Researcher: Which surface does the binder cover on this target, a winged helix-turn-helix domain-containing protein from Actinomycetes?

The target sequence is: MMWEEFDPDDGAPGYVHRRVTDHLGSVIEAQNLAPGTRLPGERALASMLGVSIGTVRRALEDLRRRGVVVTLRAKGTFVVAGLGGES

The starting minibinder, of 94 residues, is: SILGPNEVEMKFVPNRHAAIVVPKKNGEKFLNLLRSKGYTAYGNVYPYEEEEEEEEEDAFFLLIVIIPEDVSEKEARKIFKRVEKLAKKFVKSQ

A model of the two together, with the target as the first chain:
């Protein structure tokens, strides 16, 4: 599963940012990304996913809240735990 | 903002992990120190993102420290503070 394997216009129900959140988490898990792996930047993700940068930011905020990623200013967003990580 | 040569940036992450940024020159040695003390830790070197700093071939070392899930929240916070203290002391001694 790759980042860009997402279709925002596939007619699936639910808010787009939640679907993006679940997709990003699924990619992290499917690729078995180690803690400390850097994600693509916000603009790159927006381009890859075909969504607005605001949607990406909302999705990353959700992943941060779950403890799946951490964002460090001027440094990027990094994997901390996969979807299976308990809250 | 670019990390100064004796600075440490640290963030407590939900789910009891710690993200620690140290200067590139300190990173591998500090990772080894943490592992020798029994911590589960990961580390990588990364360049800073272009848009937010000057391009000076600067890099930073990011560590992720896994805090055990079987300790209380209070103990997890004590572990976080212990790691923070170690990081600050280590960078200062270099």
């Amino acid at each position: 599963m790759m980042w860009e394997e997402f279709d925002p216009d596939d007619g699936a129900p639910g808010y787009v940012h939640r679907r993006v959140t679940d997709h990003l988490g699924s990619v992290i898990e499917a690729q078995n990304l180690a803690p400390g792996t850097r994600l693509p930047g916000e603009r790159a993700l927006a381009s890859m996913l075909g969504v607005s940068i605001g949607t990406v930011r909302r999705a990353l905020e959700d992943l941060r809240r779950r403890g799946v990623v951490v964002t460090l200013r001027a440094k990027g967003t990094f994997v901390v735990a996969g979807l299976g990580g308990e809250s | 903002s670019i990390l100064g040569p004796n600075e440490v940036e640290m963030k407590f992450v939900p789910n009891r992990h710690a993200a620690i940024v140290v200067p590139k020159k300190n990173g591998e040695k500090f990772l080894n120190l943490l592992r020798s003390k029994g911590y589960t830790a990961y580390g990588n070197v990364y360049p800073y993102e272009e848009e937010e700093e000057e391009e000076e071939e600067d890099a930073f070392f990011l560590l992720i420290v896994i805090i055990p899930e079987d300790v209380s929240e209070k103990e997890a916070r004590k572990i976080f503070k212990r790691v923070e203290k170690l990081a600050k002391k280590f960078v200062k001694s270099q």

Modeller: It covers the target's strands and neighbouring loops. There, Pro35, Val70, Leu72, Phe78 and Val80 offer a nonpolar surface, while Arg38 and Lys75 add positive charge. The binder meets them with four strands, using nonpolar residues such as Val13, Ala19, Phe60, Leu62 and Ile64, hydrogen bonds from Lys11 and Tyr46, and a salt bridge from Glu9. All structures and outcomes here are computed predictions, and real binding may differ.

Researcher: What do the binder loop replacements E49V and E53W do?

Modeller: The modelled interaction is about the same, so the starting design remains the incumbent, the best so far and the basis for the next variant. Val49 loses the glutamate's backbone hydrogen bond with target Ala74 and its contact with Lys75, apparently at little cost. Position 53 has no lasting contact either way.

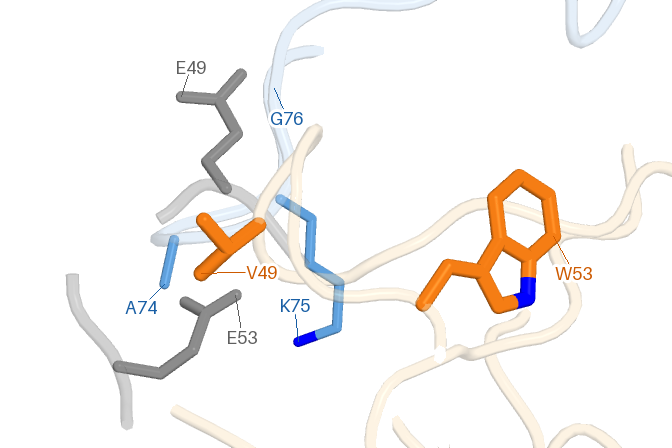
E49V and E53W with target Ala74, Lys75 and Gly76, showing old side chains in gray, new ones in orange and target residues in blue. In every panel, a dashed line is a polar contact in that particular model; the text follows the consensus of the predictions, so the two can differ.

Researcher: And V13T in the first strand, with N15L and E52W in loops?

Modeller: They are level by the score. Thr13 keeps target Val70 but loses Val80, and Leu15 rests against target Arg66 and Gly67 in place of a hydrogen bond to the Arg66 backbone. Trp52 finds no stable partner.

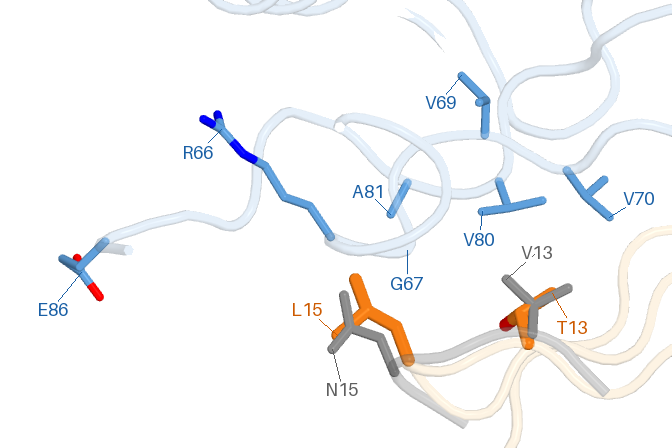
N15L and V13T with target Arg66, Gly67, Val70 and Val80.

Researcher: What about E52W with F60D in the fourth strand?

Modeller: The modelled interaction gets weaker, and the binder cannot be placed reliably. Phe60 normally lies against target Lys75 and Phe78. Since E52W also appears in a neutral variant, the likelier cause is exchanging that aromatic ring for a short, charged side chain.

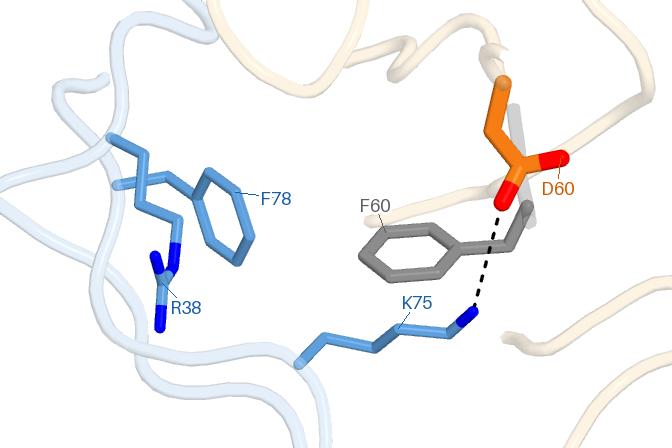
F60D with target Arg38, Lys75 and Phe78.

Researcher: How do K11Q and V13T fare together in the first strand?

Modeller: The score hardly moves. Both residues still reach target Val70, but Gln11 gives up Leu72 and the hydrogen bond to the Thr71 backbone, and Thr13 gives up Val80. A new hydrogen bond from binder Asn15 to the target's Gly67 backbone may compensate.

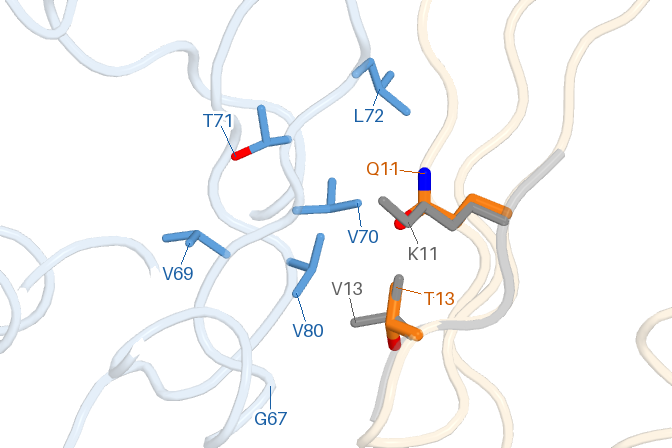
K11Q and V13T with target Val70, Thr71, Leu72 and Val80.

Researcher: And V21I in the second strand, with I66V in the fourth?

Modeller: This variant roughly ties with the incumbent. The longer Ile21 reaches target Leu72 as well as Lys75, while binder Ser1 loses its backbone hydrogen bond to Lys75. Position 66 does not consistently meet the target in either form.

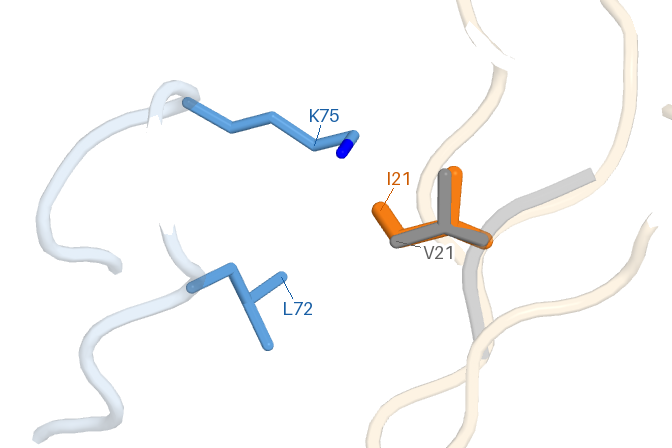
V21I with target Leu72 and Lys75.

Researcher: What comes of L31F in the first helix and V45Q in the third strand?

Modeller: The modelled interaction gets stronger, and this becomes the incumbent. Neither position engages the target before or after. Binder Asn44 now meets target Gly36, while binder Ser1 and Glu9 lose their bonds to target Lys75. These contacts do not explain the gain.

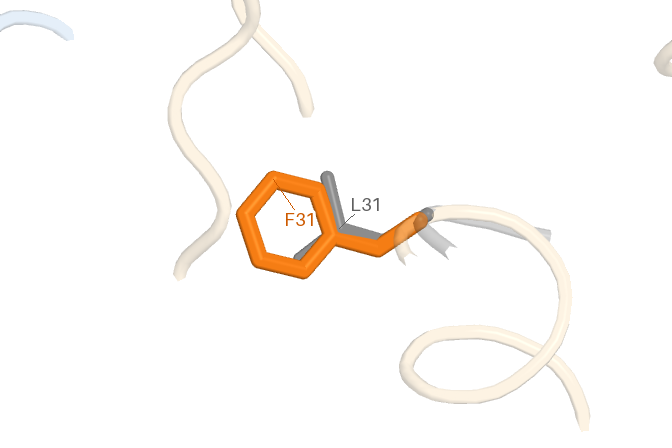
L31F, with no target residue near enough to draw.

Researcher: What about the strand replacements K11H, H17N and L62K?

Modeller: They are far inferior by the score, and the binder's placement becomes uncertain. In the incumbent, Lys11 meets target Val70, Thr71 and Leu72, His17 meets Val80, and Leu62 covers Gly36 and Phe78. A lysine on that nonpolar patch, near the target's positive charges, is a plausible cause, though it is not isolated.

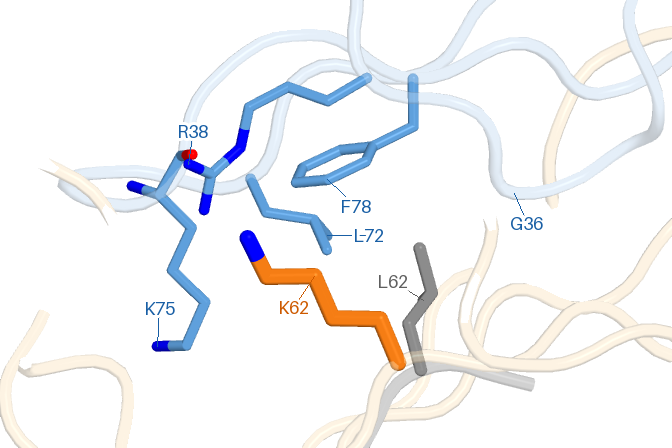
L62K laid onto the earlier design's pose, with target Gly36, Arg38, Lys75 and Phe78.

Researcher: And N15P and D58G in loops, with P47Q in the third strand?

Modeller: The modelled interaction gets much stronger, and all three are carried forward. Gln47 makes a backbone hydrogen bond to target Arg38 that Pro47 lacks in the previous incumbent. Pro15 drops the asparagine's contact with target Gly67, and position 58 stays uninvolved. Binder Ser1, Glu9 and Tyr48 regain target Lys75, though some nonpolar contacts go elsewhere. Proline and glycine alter backbone freedom, so the binder may settle differently, but no single replacement can take the credit.

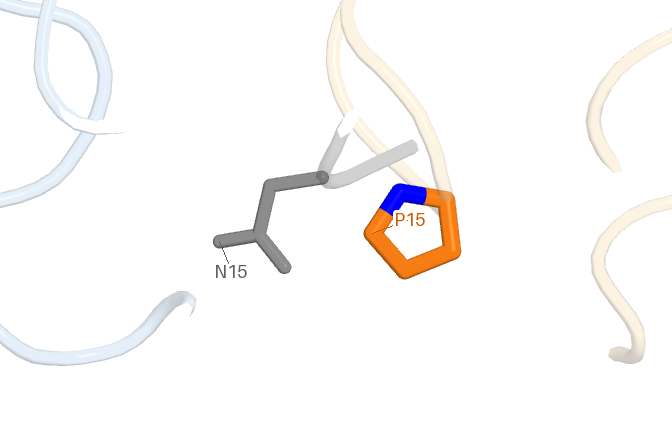
N15P with the old binder laid onto the new pose and no target residue near enough to draw.

Researcher: What happens with Q47L and the loop replacement E51A?

Modeller: There is no real change by the score. Leu47 keeps the hydrogen bond to target Arg38, as suits a bond made through the binder's backbone. Position 51 has no regular partner as either residue.

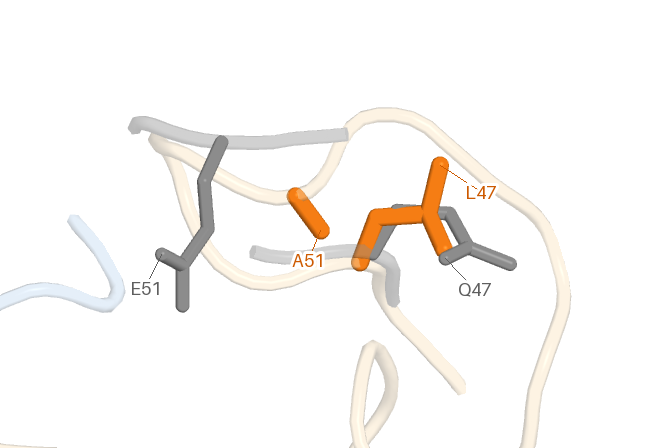
Q47L and E51A, with no target residue near enough to draw.

Researcher: And V13W with N44T in the third strand?

Modeller: The modelled interaction gets much weaker. Val13 fits among target Gly67, Val70 and Val80, whereas tryptophan retains only Val70, suggesting that it is too bulky to sit there. Thr44 loses just a glancing contact with target Pro35 to Thr37, but may contribute.

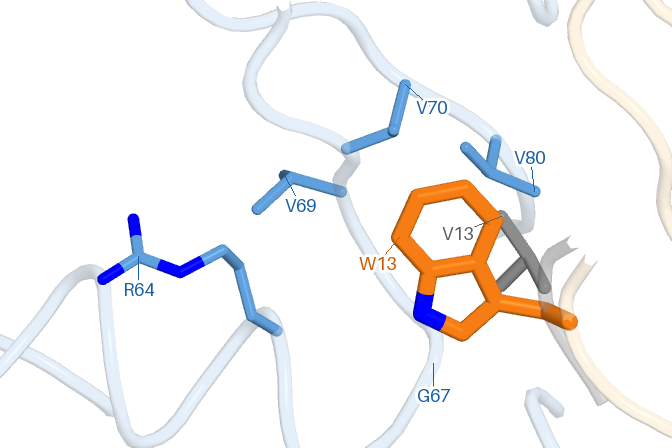
V13W with target Gly67, Val70 and Val80.

Researcher: How about E50I in a loop, together with F60W?

Modeller: That pair is inferior by the score. Trp60 meets target Lys75 and Phe78 just as phenylalanine does, and position 50 stays uninvolved. Binder Ala19 and Asn44 gain contacts, but Gln47 loses its hydrogen bond to target Arg38. Perhaps the larger ring shifts the third strand.

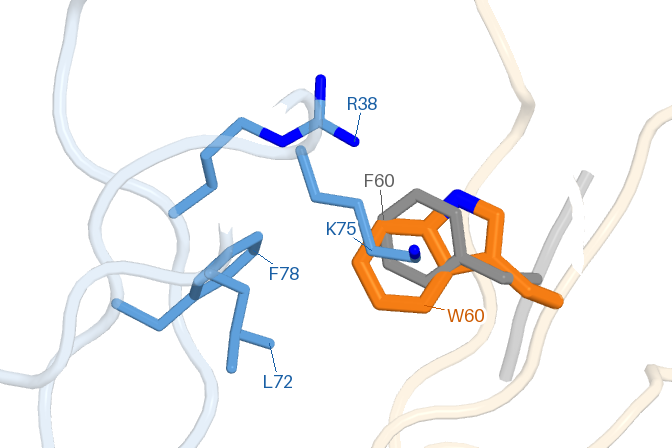
F60W with target Arg38, Leu72, Lys75 and Phe78.

Researcher: What do H17A in the second strand and F80L in the second helix give?

Modeller: A variant that is superior by the score and becomes the incumbent. Ala17 only grazes target Val80, which histidine lies against, and binder position 80 makes no lasting contact. Meanwhile binder Ala19, Ile64 and Ile66 gain target Val70, Val80 and Pro35, respectively. Removing the histidine may let the sheet sit closer, although the helix replacement could also matter.

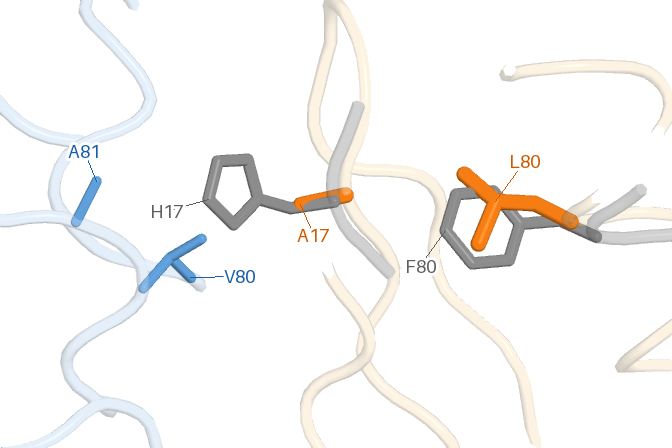
H17A and F80L with target Val80 and Ala81.

Researcher: And V21E with the loop replacement E69G?

Modeller: The modelled interaction gets far weaker. Glu21 adds target Leu72 to the valine's Lys75 contact and forms a salt bridge with that lysine, but binder Glu9 loses its own. Binder Tyr46 also loses its hydrogen bond to target Arg38, and Leu62 leaves target Gly36. Position 69 stays uninvolved. The new charge pair seems to displace existing interactions.

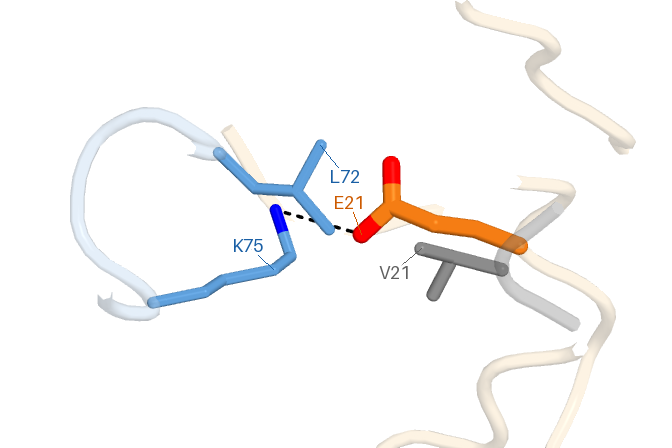
V21E with target Leu72 and Lys75.

Researcher: What about K11N with A19V in the second strand?

Modeller: It comes out inferior by the score. The shorter Asn11 loses target Val70 and the Thr71 hydrogen bond, and only brushes Leu72. Val19 keeps target Val70 but loses Leu72 despite being larger than alanine. Either replacement could loosen the fit on this strand.

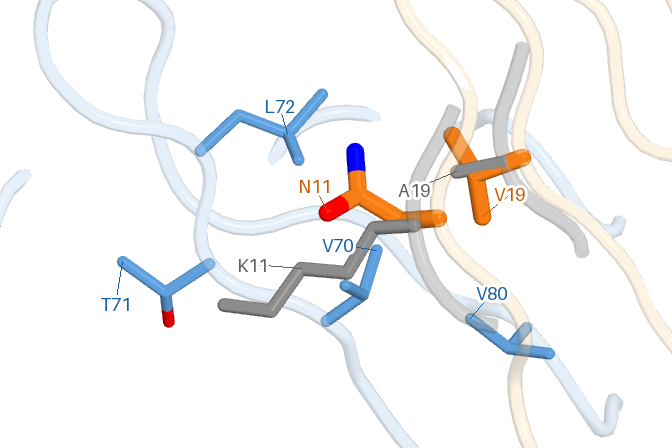
A19V and K11N with target Val70, Thr71 and Leu72.

Researcher: How do the strand replacements V13R, Y46F and I64Y fare?

Modeller: By the score they are far inferior, and no dependable arrangement of the complex emerges. Phe46 lacks the hydroxyl available for hydrogen bonds to the target's Gly36 and Arg38 backbone. Arg13 brings charge to a nonpolar site, and Tyr64 adds bulk where isoleucine meets target Pro35 and Val80. Any of these could be responsible.

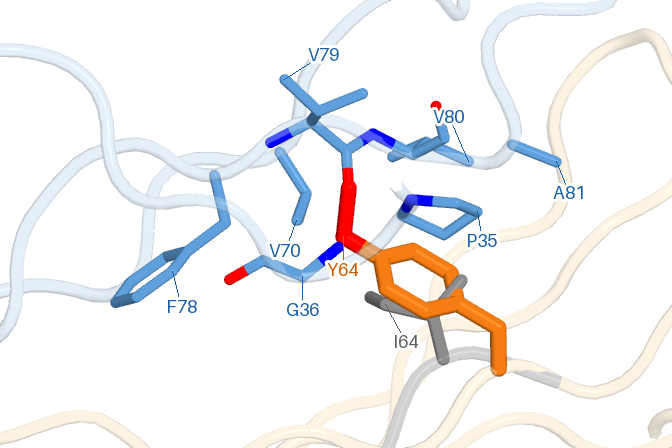
I64Y with target Pro35, Phe78 and Val80.

Researcher: And V13N with A19V?

Modeller: The modelled interaction gets much weaker. Asn13 keeps target Val80 but loses Gly67 and Val70. As in the other A19V variant, Val19 loses target Leu72 and binder Leu62 loses target Gly36, so valine may hold the sheet away. The polar, unbranched start of the asparagine side chain probably also fills its site less well than valine.

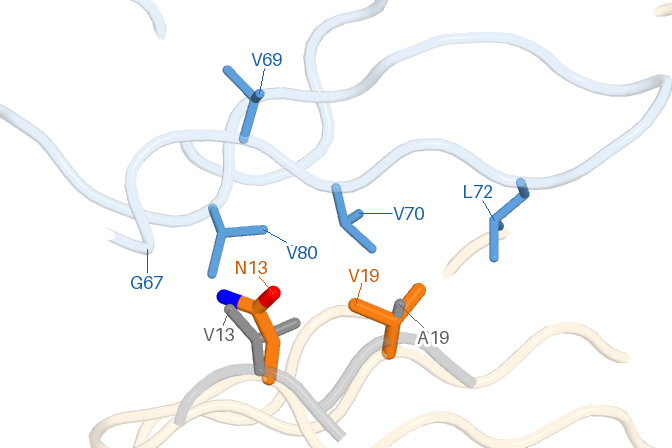
V13N and A19V with target Gly67, Val70, Leu72 and Val80.

Researcher: What happens with A19W and E49Y?

Modeller: The variant is far inferior by the score. Trp19 spreads over target Gly36, Val70 and Phe78 to Val80, but binder Val13, Leu62 and Ile64 each lose a contact. Tyr49 trades the glutamate's salt bridge with target Arg38 for hydrogen bonds to Arg38 and the Leu39 backbone. The tryptophan may act as a wedge, and the lost charge pair may add to the cost.

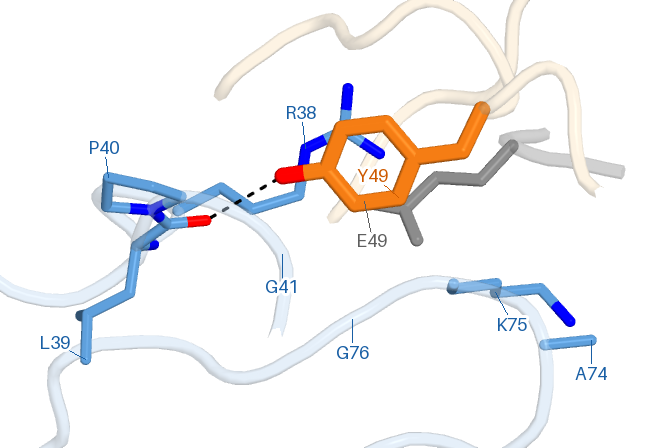
E49Y with target Arg38, Leu39 and Lys75.

Researcher: And Y46Q with E49Q?

Modeller: The modelled interaction is essentially unchanged, so the incumbent stays. Gln46 keeps target Phe78 and the hydrogen bond to the Gly36 backbone, while Gln49 keeps target Lys75. Both lose Arg38, so those links, including the salt bridge, appear dispensable.

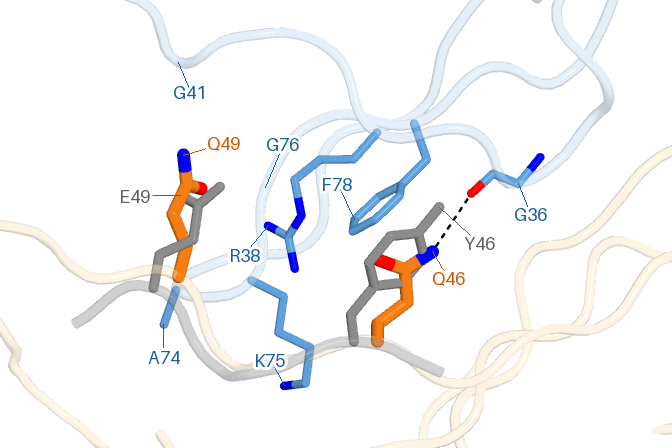
E49Q and Y46Q with target Gly36, Arg38, Lys75 and Phe78.

Researcher: Which design is best overall?

Modeller: The one carrying L31F, V45Q, N15P, P47Q, D58G, H17A and F80L. It is far superior to the start by the score, and its interface is predicted with confidence.

Its sequence is: SILGPNEVEMKFVPPRAAAIVVPKKNGEKFFNLLRSKGYTAYGNQYQYEEEEEEEEEGAFFLLIVIIPEDVSEKEARKILKRVEKLAKKFVKSQ

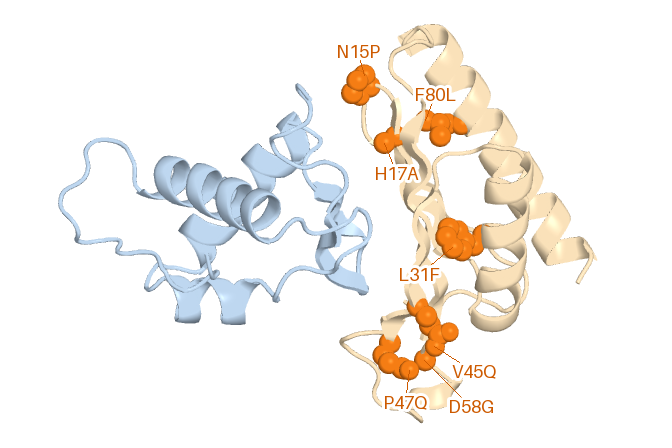
The final complex, with the target in pale blue, the binder in pale orange and side chains that differ from the start as orange spheres.

Researcher: What does this target want from a binder?

Modeller: The predictions favor a closely fitting, mostly nonpolar sheet. On the binder, that means compact residues at 13 and 19 against target Val70: valine or threonine at 13, and alanine at 19. A small residue at 17 may help. Binder Phe60 and Leu62 cover target Phe78, Ile64 and Ile66 cover target Pro35, and valine or isoleucine at 21 lies beside target Lys75.

Around these, the favored design pairs binder Glu9 with target Lys75, bonds Lys11 and Tyr46 to the target's backbone, and offers its own backbone at 47 to target Arg38. These polar positions allow some latitude, with glutamine tolerated at 11, 46 and 49, and leucine at 47.

The predictions disfavor variants with extra bulk at 13, 19, 60 or 64, asparagine at 11 or 13, or charge at 13, 21, 60 or 62, although each of those replacements comes with others. A new contact seems to be worth little if it disturbs the fit of its neighbours.